The target was a bacterial DUF86 domain-containing protein.

Target sequence: MRRDARAYLWDIQQASDAILRFIAGHDATTFAEDELVYSAVERKFEIIGEALGQLSKADPELAGRIPDMRDIIAFRNVLIHGYAGIEHRRVWDIAQSALPGLRMAVEELLREIAG

Starting binder sequence: SEREERLRALRELFVDFLYFLSQLEDEYFDEAEEEGDYDEAEVEAAFSEPADALYGEFLEAVREYYSEEEIEEVQRSL

The predicted pose of the binder on its target:
């Protein structure tokens, strides 16, 4: 149980870090025009949303400490099922608004579990 | 404003519905795991049709209270 949560948190951290590397040097305009970059970022958000879903099932209390979890999972559904057309500038906006809080919470939770 | 408040409420409905879909998707994968080996793509495909139907029902329900313009604006913000 705790090992599963640590694995999901690790996956979220790695995917979040990758997004930051992929978007480095971009702005909203250059990002939206770079199919390779936004496709990679979108895939990382799918991984994050899937891991958050699994975390919420495995350890609801830990998942409840992650900000914007429901919004990120909802966004993953948009990416995978296409219910609301995807504007790549929106992917950029979510990366800017959601990643800092997500990364901070995941880092804290991983530190607590390791202790 | 009243318009901003309406759009915020509608966005919450979309987020709640999409989150519900993720829980339903988990049920499909849980059932597949119980039955043995499974192909993730086949499970996703089996989930897609009922998910699309539920989304259609959700949209019909929100159209009773919200205009198409309001719905499209919220969809773009997801």
């Amino acid at each position: 149980m705790r090992r599963d949560a640590r694995a999901y948190l690790w996956d979220i951290q790695q995917a979040s870090d990758a997004i930051l590397r992929f978007i480095a040097g971009h702005d909203a305009t250059t990002f939206a025009e770079d199919e390779l970059v936004y496709s990679a970022v979108e895939r990382k958000f799918e991984i994050i949303g899937e891991a958050l879903g699994q975390l919420s099932k495995a350890d609801p209390e830990l998942a409840g400490r992650i900000p914007d979890m429901r919004d990120i999972i909802a966004f993953r559904n948009v990416l995978i099922h296409g219910y609301a057309g995807i504007e790549h500038r929106r992917v950029w906006d979510i990366a800017q608004s959601a990643l800092p809080g997500l990364r901070m919470a995941v880092e804290e939770l991983l530190r607590e579990i390791a202790g | 404003s009243e318009r901003e408040e309406r759009l915020r409420a509608l966005r919450e409905l979309f987020v709640d519905f999409l989150y519900f879909l993720s829980q339903l998707e988990d049920e499909y994968f849980d059932e597949a795991e119980e039955e043995g080996d499974y192909d993730e793509a086949e499970v996703e495909a089996a989930f897609s049709e009922p998910a699309d139907a539920l989304y259609g029902e959700f949209l019909e329900a929100v159209r009773e209270y919200y205009s198409e313009e309001e719905i499209e604006e919220v969809q773009r913000s997801l």

All structures and binding outcomes described here were predicted by computation, and none was measured.

Step 1, Phe47His in the binder's second helix, ranked worse than the starting design, which remained the parent sequence. Phe47 had rested against target His81, and the variant could not be placed reliably on the target. Histidine keeps a flat ring but is smaller and more polar, so this contact probably benefited from a hydrophobic face.

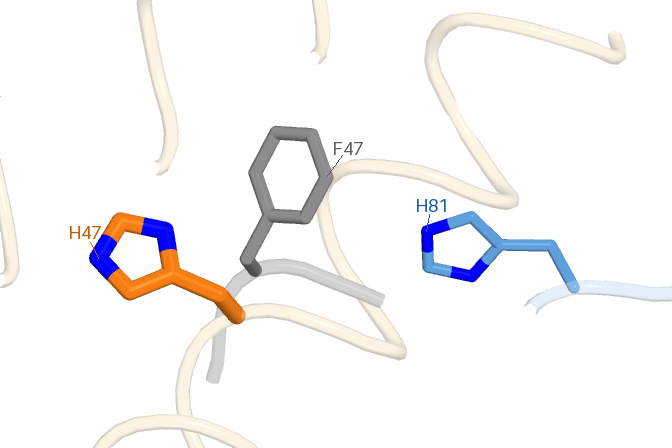
Phe47His beside target His81, with the old side chain in gray, the new one in orange and the target in blue. These views use one predicted model apiece and draw its polar contacts as dashes; the text goes by what most predictions agree on, which may be fewer bonds.

With Val15Met in step 2, computed binding went down, and valine was kept. From the binder's first helix, Val15 had lain against target Arg70 and Ala74. No dependable binding mode emerged with methionine, whose long, flexible side chain may have been a poor fit where the two helices came close.

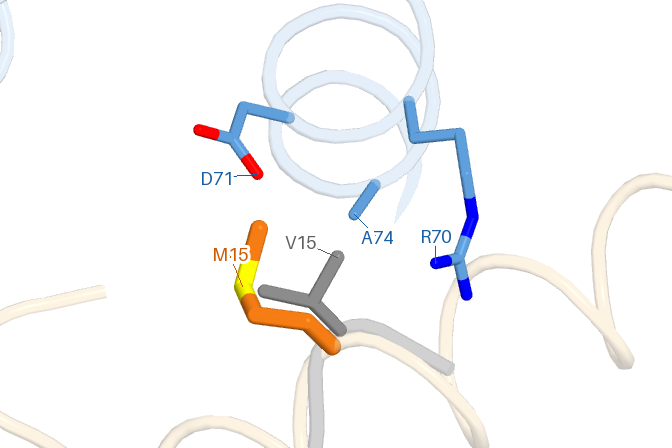
Val15Met with target Arg70, Asp71 and Ala74.

Tyr19Gln, in step 3, was predicted to be very harmful and was dropped. One turn further along the first helix, binder Tyr19 had covered target Arg70 and Ile73, whereas the variant's position was uncertain. An aromatic ring can bury both an isoleucine and the aliphatic stem of an arginine, and glutamine likely offered too little nonpolar surface to do the same.

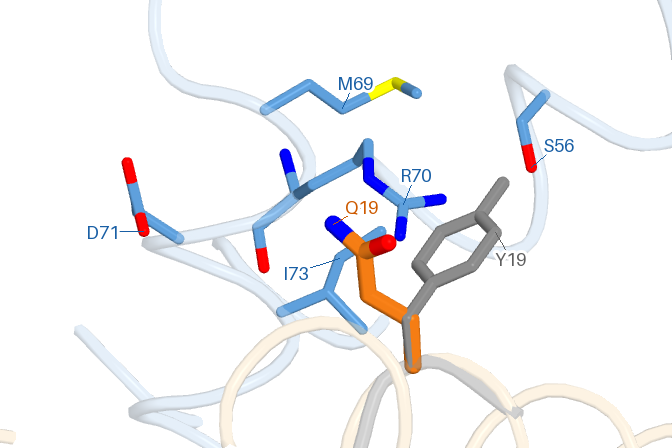
Tyr19Gln laid onto the parent's pose, with target residues including Arg70 and Ile73.

Step 4 tried Leu18Gln+Tyr19Glu, which ranked far worse and was discarded. Binder Leu18 had sat among target Ala74, Asn77 and Tyr83, with a backbone hydrogen bond to Asn77, next to the contact of binder Tyr19 with target Arg70 and Ile73. The variant gave no trustworthy complex. Making both neighbours polar plausibly removed much of the first helix's hydrophobic face, though their shares of the loss could not be separated.

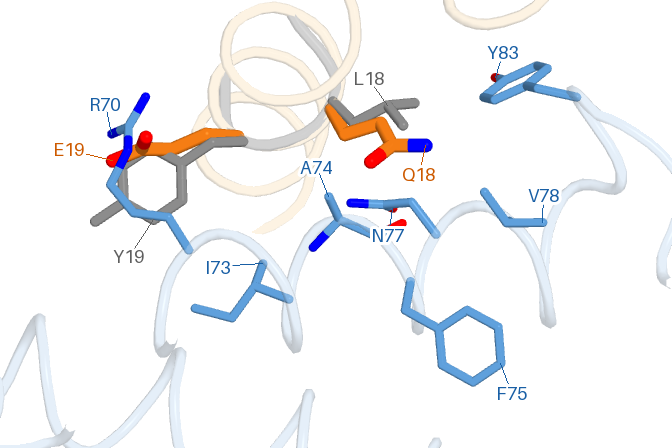
Leu18Gln+Tyr19Glu superimposed on the parent's pose, near target Arg70, Ile73, Ala74, Asn77 and Tyr83.

In step 5, Tyr55Met was predicted to be harmless but no improvement, so the parent sequence stood. Tyr55, on the binder's second helix, had touched target Tyr83 and hydrogen-bonded to its backbone. Methionine preserved the packing without the bond, suggesting that nonpolar contact was enough at this position.

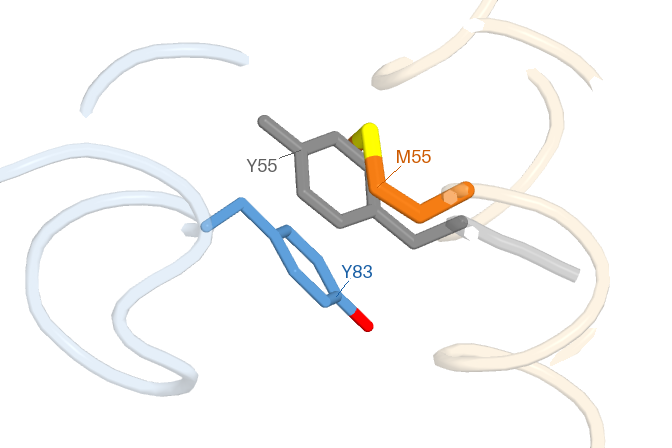
Tyr55Met next to target Tyr83.

Val15Leu+Leu78His sent computed binding sharply down in step 6 and was not retained. Binder Val15 had met target Arg70 and Ala74, while Leu78, at the binder's C terminus, had met target Val78. The variant had no reliable placement. Extra bulk at position 15 could have hurt, as suspected for methionine, and so could a polar ring facing a valine.

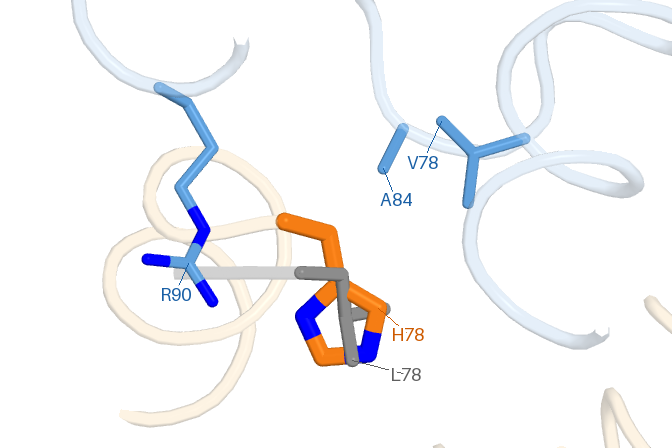
Leu78His with target Val78, Ala84 and Arg90.

Step 7 made Leu18Glu alone, and it ranked worse, leaving leucine in place. Like leucine, the glutamate touched target Ala74 and Tyr83; it also reached target Val78 and hydrogen-bonded to Asn77. Elsewhere, binder Tyr55 lost its bond to the backbone of target Tyr83. The likely cost was taking a carboxylate out of water and into a mostly nonpolar site, which a hydrogen bond seldom repays.

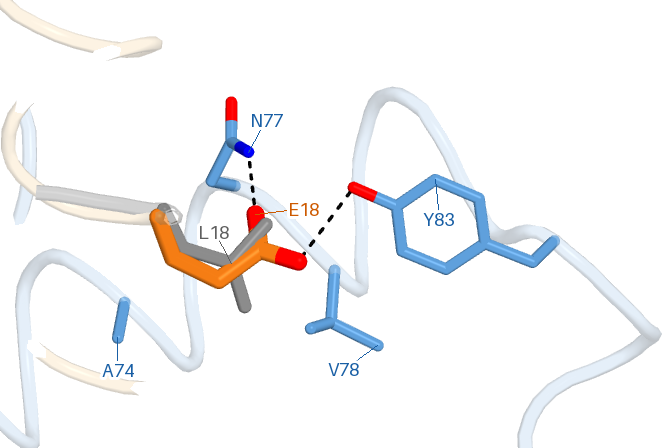
Leu18Glu among target Ala74, Asn77, Val78 and Tyr83.

Leu18Lys+Phe47Pro+Leu78Val, in step 8, was predicted to be strongly harmful and was set aside. The original residues had engaged target Ala74, Asn77 and Tyr83 from position 18, His81 from position 47 and Val78 from position 78. No credible complex remained to inspect. A charge in a nonpolar site, a proline within a helix and a shorter terminal side chain were all possible causes.

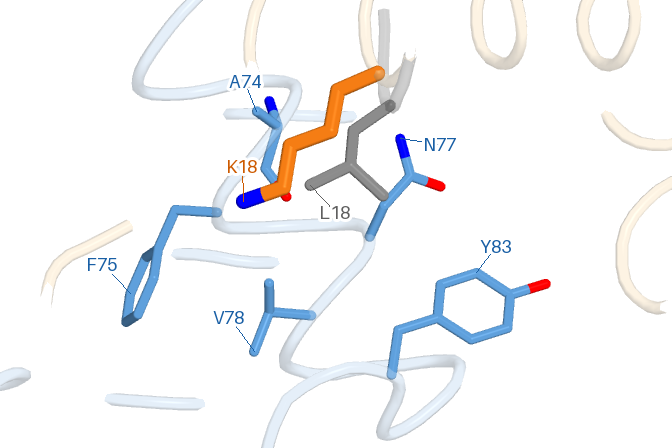
Leu18Lys laid onto the parent's pose, with target Ala74, Phe75, Asn77, Val78 and Tyr83.

In step 9, Leu18Trp+Leu21Ile+Tyr55Trp lowered computed binding, and the parent sequence was unchanged. All three binder positions had contacted target Tyr83, and the variant's arrangement on the target was unresolved. The new residues were still hydrophobic, so shape may have been the problem, with two large indole rings and a β-branched side chain crowding one tyrosine.

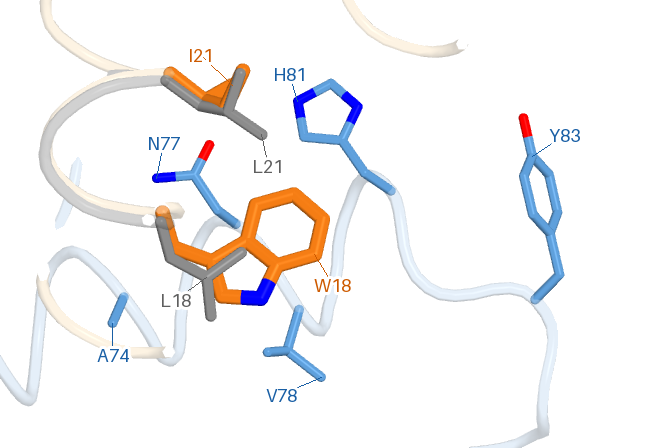
Leu18Trp+Leu21Ile near target Ala74, Asn77, Val78, His81 and Tyr83.

Step 10, Ser22Thr+Val62Leu+Glu72Arg, ranked about level with the parent sequence and was not adopted. On the binder's first helix, Ser22 had only grazed target Ile73 and Asn77, whereas threonine packed against Ile73 and hydrogen-bonded to Asn77. Binder Ala51 also gained a backbone hydrogen bond to target Tyr83. Binder positions 62 and 72 had no lasting target contact before or after, and the contacts did not explain why the added interactions brought no gain.

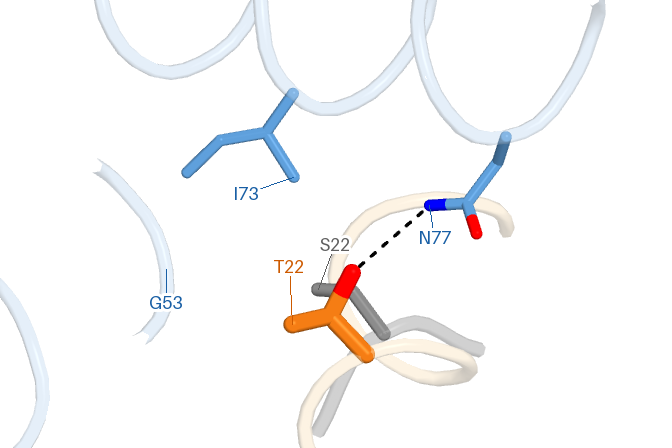
Ser22Thr with target Gly53, Ile73 and Asn77.

With Ser22Thr+Gln75Lys in step 11, computed binding went up, and this variant became the parent sequence. Binder Thr22 again met target Ile73 and bonded to Asn77, and the backbone bond from binder Ala51 to target Tyr83 reappeared. Threonine suits such a mixed site because it offers both a methyl and a hydroxyl. On the binder's third helix, Lys75 touched target Ala84 just as glutamine had. Since Thr22 was also present in the neutral step 10, either Lys75 contributed here or the other mutations there had masked a benefit.

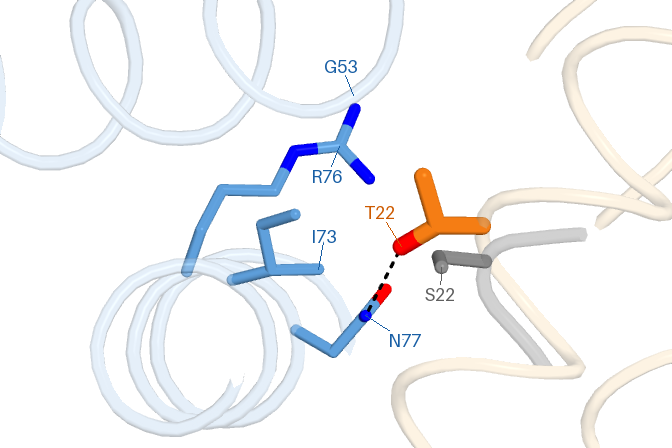
Ser22Thr with target Gly53, Ile73, Arg76 and Asn77.

Pro50Ala, in step 12, ranked far better and was carried forward. Neither residue at this position in the binder's second helix made sustained contact with the target, but the interface shifted elsewhere. Binder Phe17 gained contact with target Tyr83, binder Leu18 exchanged target Tyr83 for Val78, and binder Val15 eased away from target Arg70 and Ala74. Proline lacks the amide hydrogen used in helical bonding, so alanine may have regularized the helix and let the binding face settle differently.

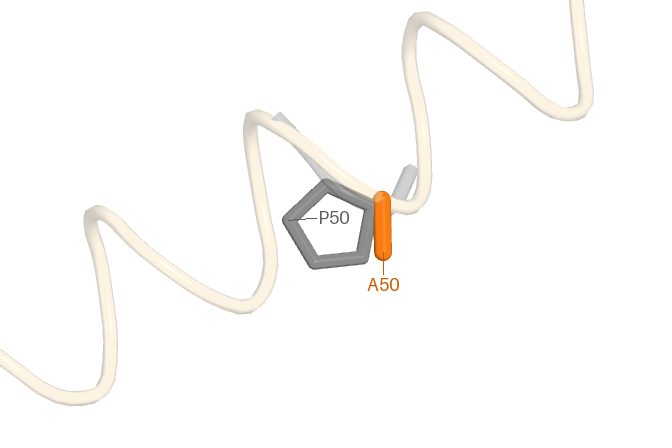
Pro50Ala in the binder, with no target residue near enough to be drawn.

Step 13 introduced Val15Gln+Thr22Asp+Arg76Trp, and computed binding fell far below that of the new parent sequence, which was kept. Binder Val15 had been brushing target Arg70, Asp71 and Ala74, binder Thr22 had bonded to target Asn77, and binder Arg76 had leaned on target Glu87. The variant found no convincing placement. Aspartate put a charge where threonine's methyl and hydroxyl had been, and tryptophan removed a positive charge near a glutamate, but any of the three mutations could have been responsible.

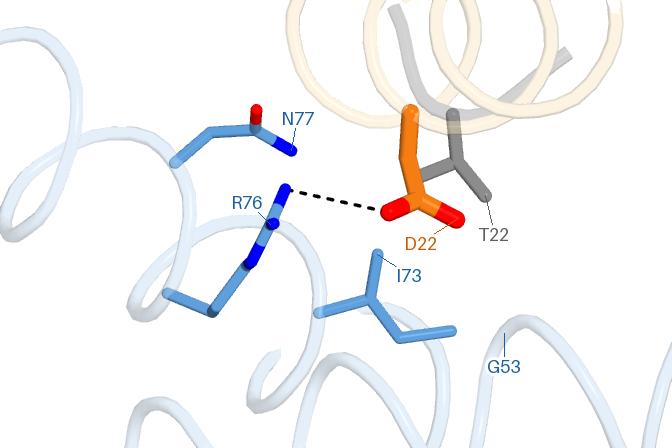
Thr22Asp near target Gly53, Ile73, Arg76 and Asn77.

Tyr55Trp+Leu78Tyr was predicted to be very harmful in step 14 and went no further. Binder Trp55 still touched target Tyr83 but lacked tyrosine's bond to its backbone. Binder Tyr78 settled against target Val78, which leucine only skimmed in this parent, and binder Val15 regained target Arg70. The contacts did not readily explain so large a drop, since Tyr55Met had shed the same bond harmlessly. The larger rings may have been hard to accommodate.

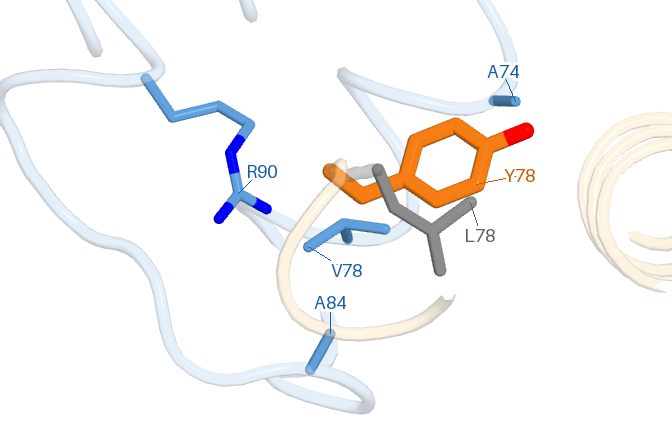
Leu78Tyr with target Ala74, Val78, Ala84 and Arg90.

In step 15, Asp26Phe+Glu72Arg+Val74Ala ranked better, and all three mutations entered the parent sequence. On the binder's first helix, Asp26 had scarcely reached target Gln54 and Lys57, whereas phenylalanine lay across Gly53, Gln54 and Lys57. A glycine leaves a shallow hollow on a helix that a ring can cover. Binder Val15 also recovered its packing with target Arg70 and Ala74, while binder Leu18 lost target Val78. Positions 72 and 74 of the third helix made no consistent target contact, so Phe26 was the likeliest contributor, although it was not tested alone.

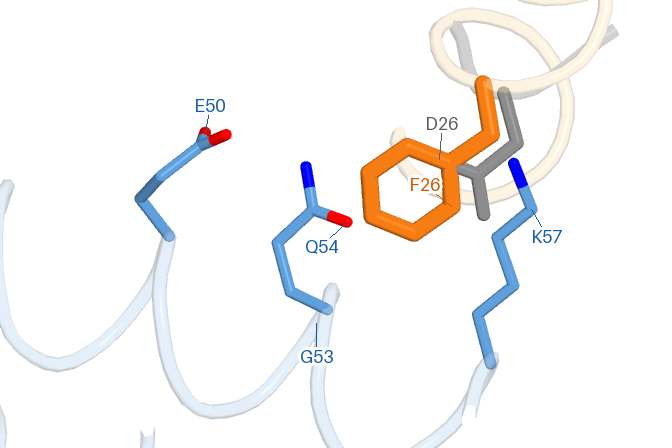
Asp26Phe with target Glu50, Gly53, Gln54 and Lys57.

Step 16, Lys75Phe+Leu78Gln, drove computed binding steeply down and was rejected. Binder Phe75 made only glancing contact with target Ala84, where lysine had packed, and position 78 traded its contact with target Val78 for a backbone hydrogen bond to target Arg90. The salt bridge from binder Arg11 to target Asp71 disappeared, as did a backbone bond from binder Asp52 to target Tyr83. Changing the C-terminal end thus appeared to disturb the wider interface.

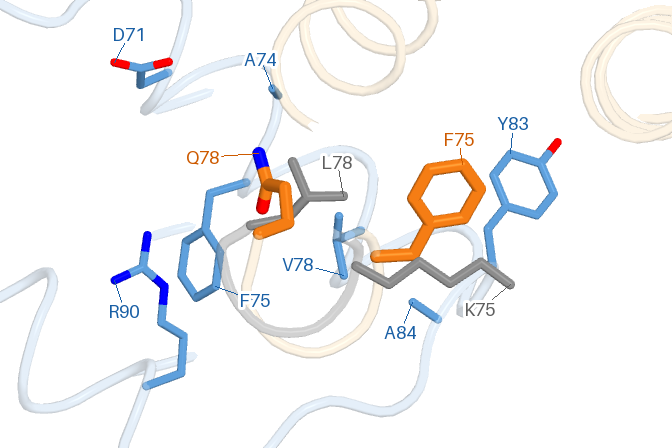
Lys75Phe+Leu78Gln with target residues including Val78, Tyr83, Ala84 and Arg90.

Thr22Leu+Asp52Leu ranked far worse in step 17, and neither mutation was kept. Binder Leu22 held on to target Ile73 but could not make threonine's bond to Asn77. On the second helix, Asp52 had hydrogen-bonded to target Tyr83, and leucine there made no stable contact. Binder Phe17 and Ala51 also lost their interactions with Tyr83, although Leu18 returned to it. These positions seemed to depend on polar groups that added hydrophobicity could not replace.

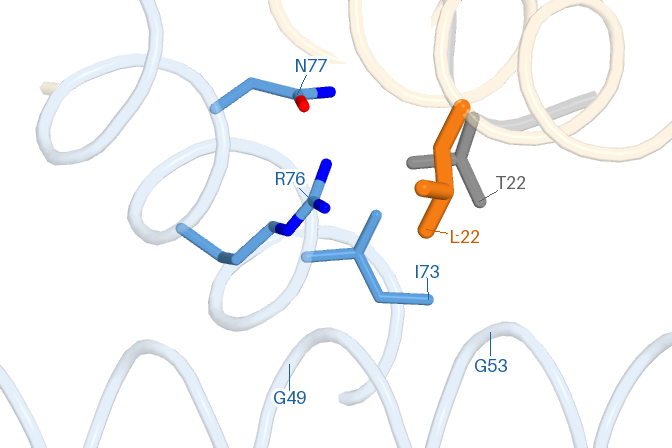
Thr22Leu near target Gly53, Ile73, Arg76 and Asn77.

Step 18 brought Phe26Asp+Ala51Gly, which was predicted to be highly harmful and left the parent sequence as it was. Binder Asp26 hydrogen-bonded to target Gln54 but gave up the ring's coverage of Gly53, Gln54 and Lys57. Binder Gly51 retained the backbone bond to target Tyr83. The result fitted a useful role for Phe26, though glycine could also have loosened the second helix.

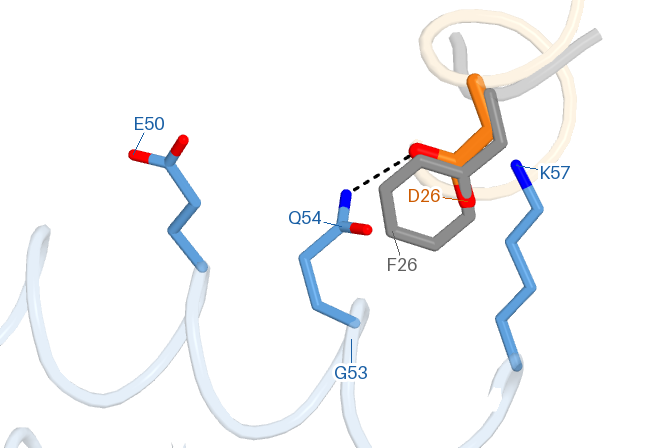
Phe26Asp with target Glu50, Gly53, Gln54 and Lys57.

With Glu27Ala in step 19, computed binding stayed about the same, and glutamate was retained. Although next to Phe26 in the binder's first helix, this position had no persistent target contact with either side chain, which probably explained its tolerance.

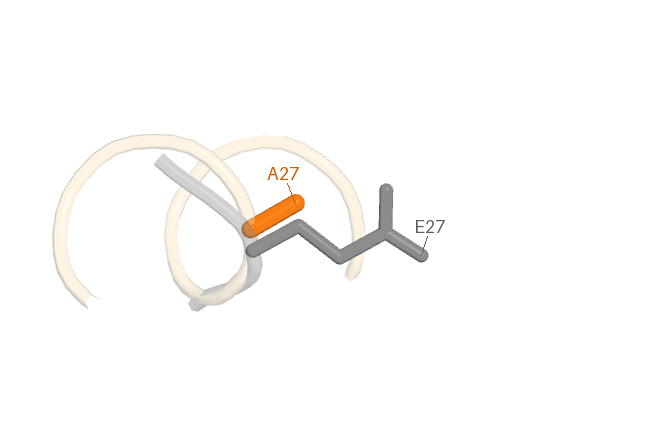
Glu27Ala in the binder, with no target residue close enough to show.

The best design was the one from step 15, carrying Ser22Thr+Asp26Phe+Pro50Ala+Glu72Arg+Val74Ala+Gln75Lys. It ranked far better than the starting design, and its interface was predicted with confidence.

Final binder sequence: SEREERLRALRELFVDFLYFLTQLEFEYFDEAEEEGDYDEAEVEAAFSEAADALYGEFLEAVREYYSEEEIREAKRSL

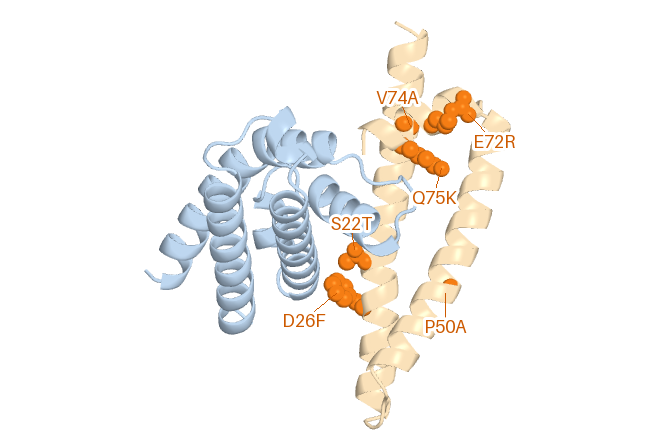
The whole final complex, with the target in pale blue, the binder in pale orange and side chains that differ from the start as orange spheres.

The predictions favored a first helix with a closely fitted, mostly hydrophobic face: compact Val15 against target Arg70 and Ala74, Leu18 against target Ala74 and Asn77, and aromatic Tyr19 over target Arg70 and Ile73. Single mutations supported each of these. Combined mutations also pointed to a small hydroxyl-bearing residue, Thr22, at target Ile73 and Asn77, and a ring, Phe26, over target Gly53. Salt bridges bordered this face, joining binder Arg11, Asp16, Glu25 and Asp30 to target Asp71, Arg70, Arg76 and Lys57, respectively. Those binder residues were never mutated, and the like-charge approaches of binder Arg11, Glu12 and Glu25 to target Arg90, Asp71 and Glu50 also went untested.

Target Tyr83 was the other focus, with packing from binder Phe17, Leu21 and Tyr55 and hydrogen bonds from Ala51, Asp52 and Tyr55. In the second helix, the predictions tolerated methionine at 55, preferred phenylalanine to histidine at 47 against target His81, and strongly favored alanine over proline at 50. They disfavored a longer side chain at binder position 15, a charge at 18 and loss of the ring at 19. On the less direct evidence of combined mutations, they also argued against tryptophan around target Tyr83, removing the hydrogen-bonding groups at binder positions 22 and 52, and replacing binder Leu78 where it met target Val78.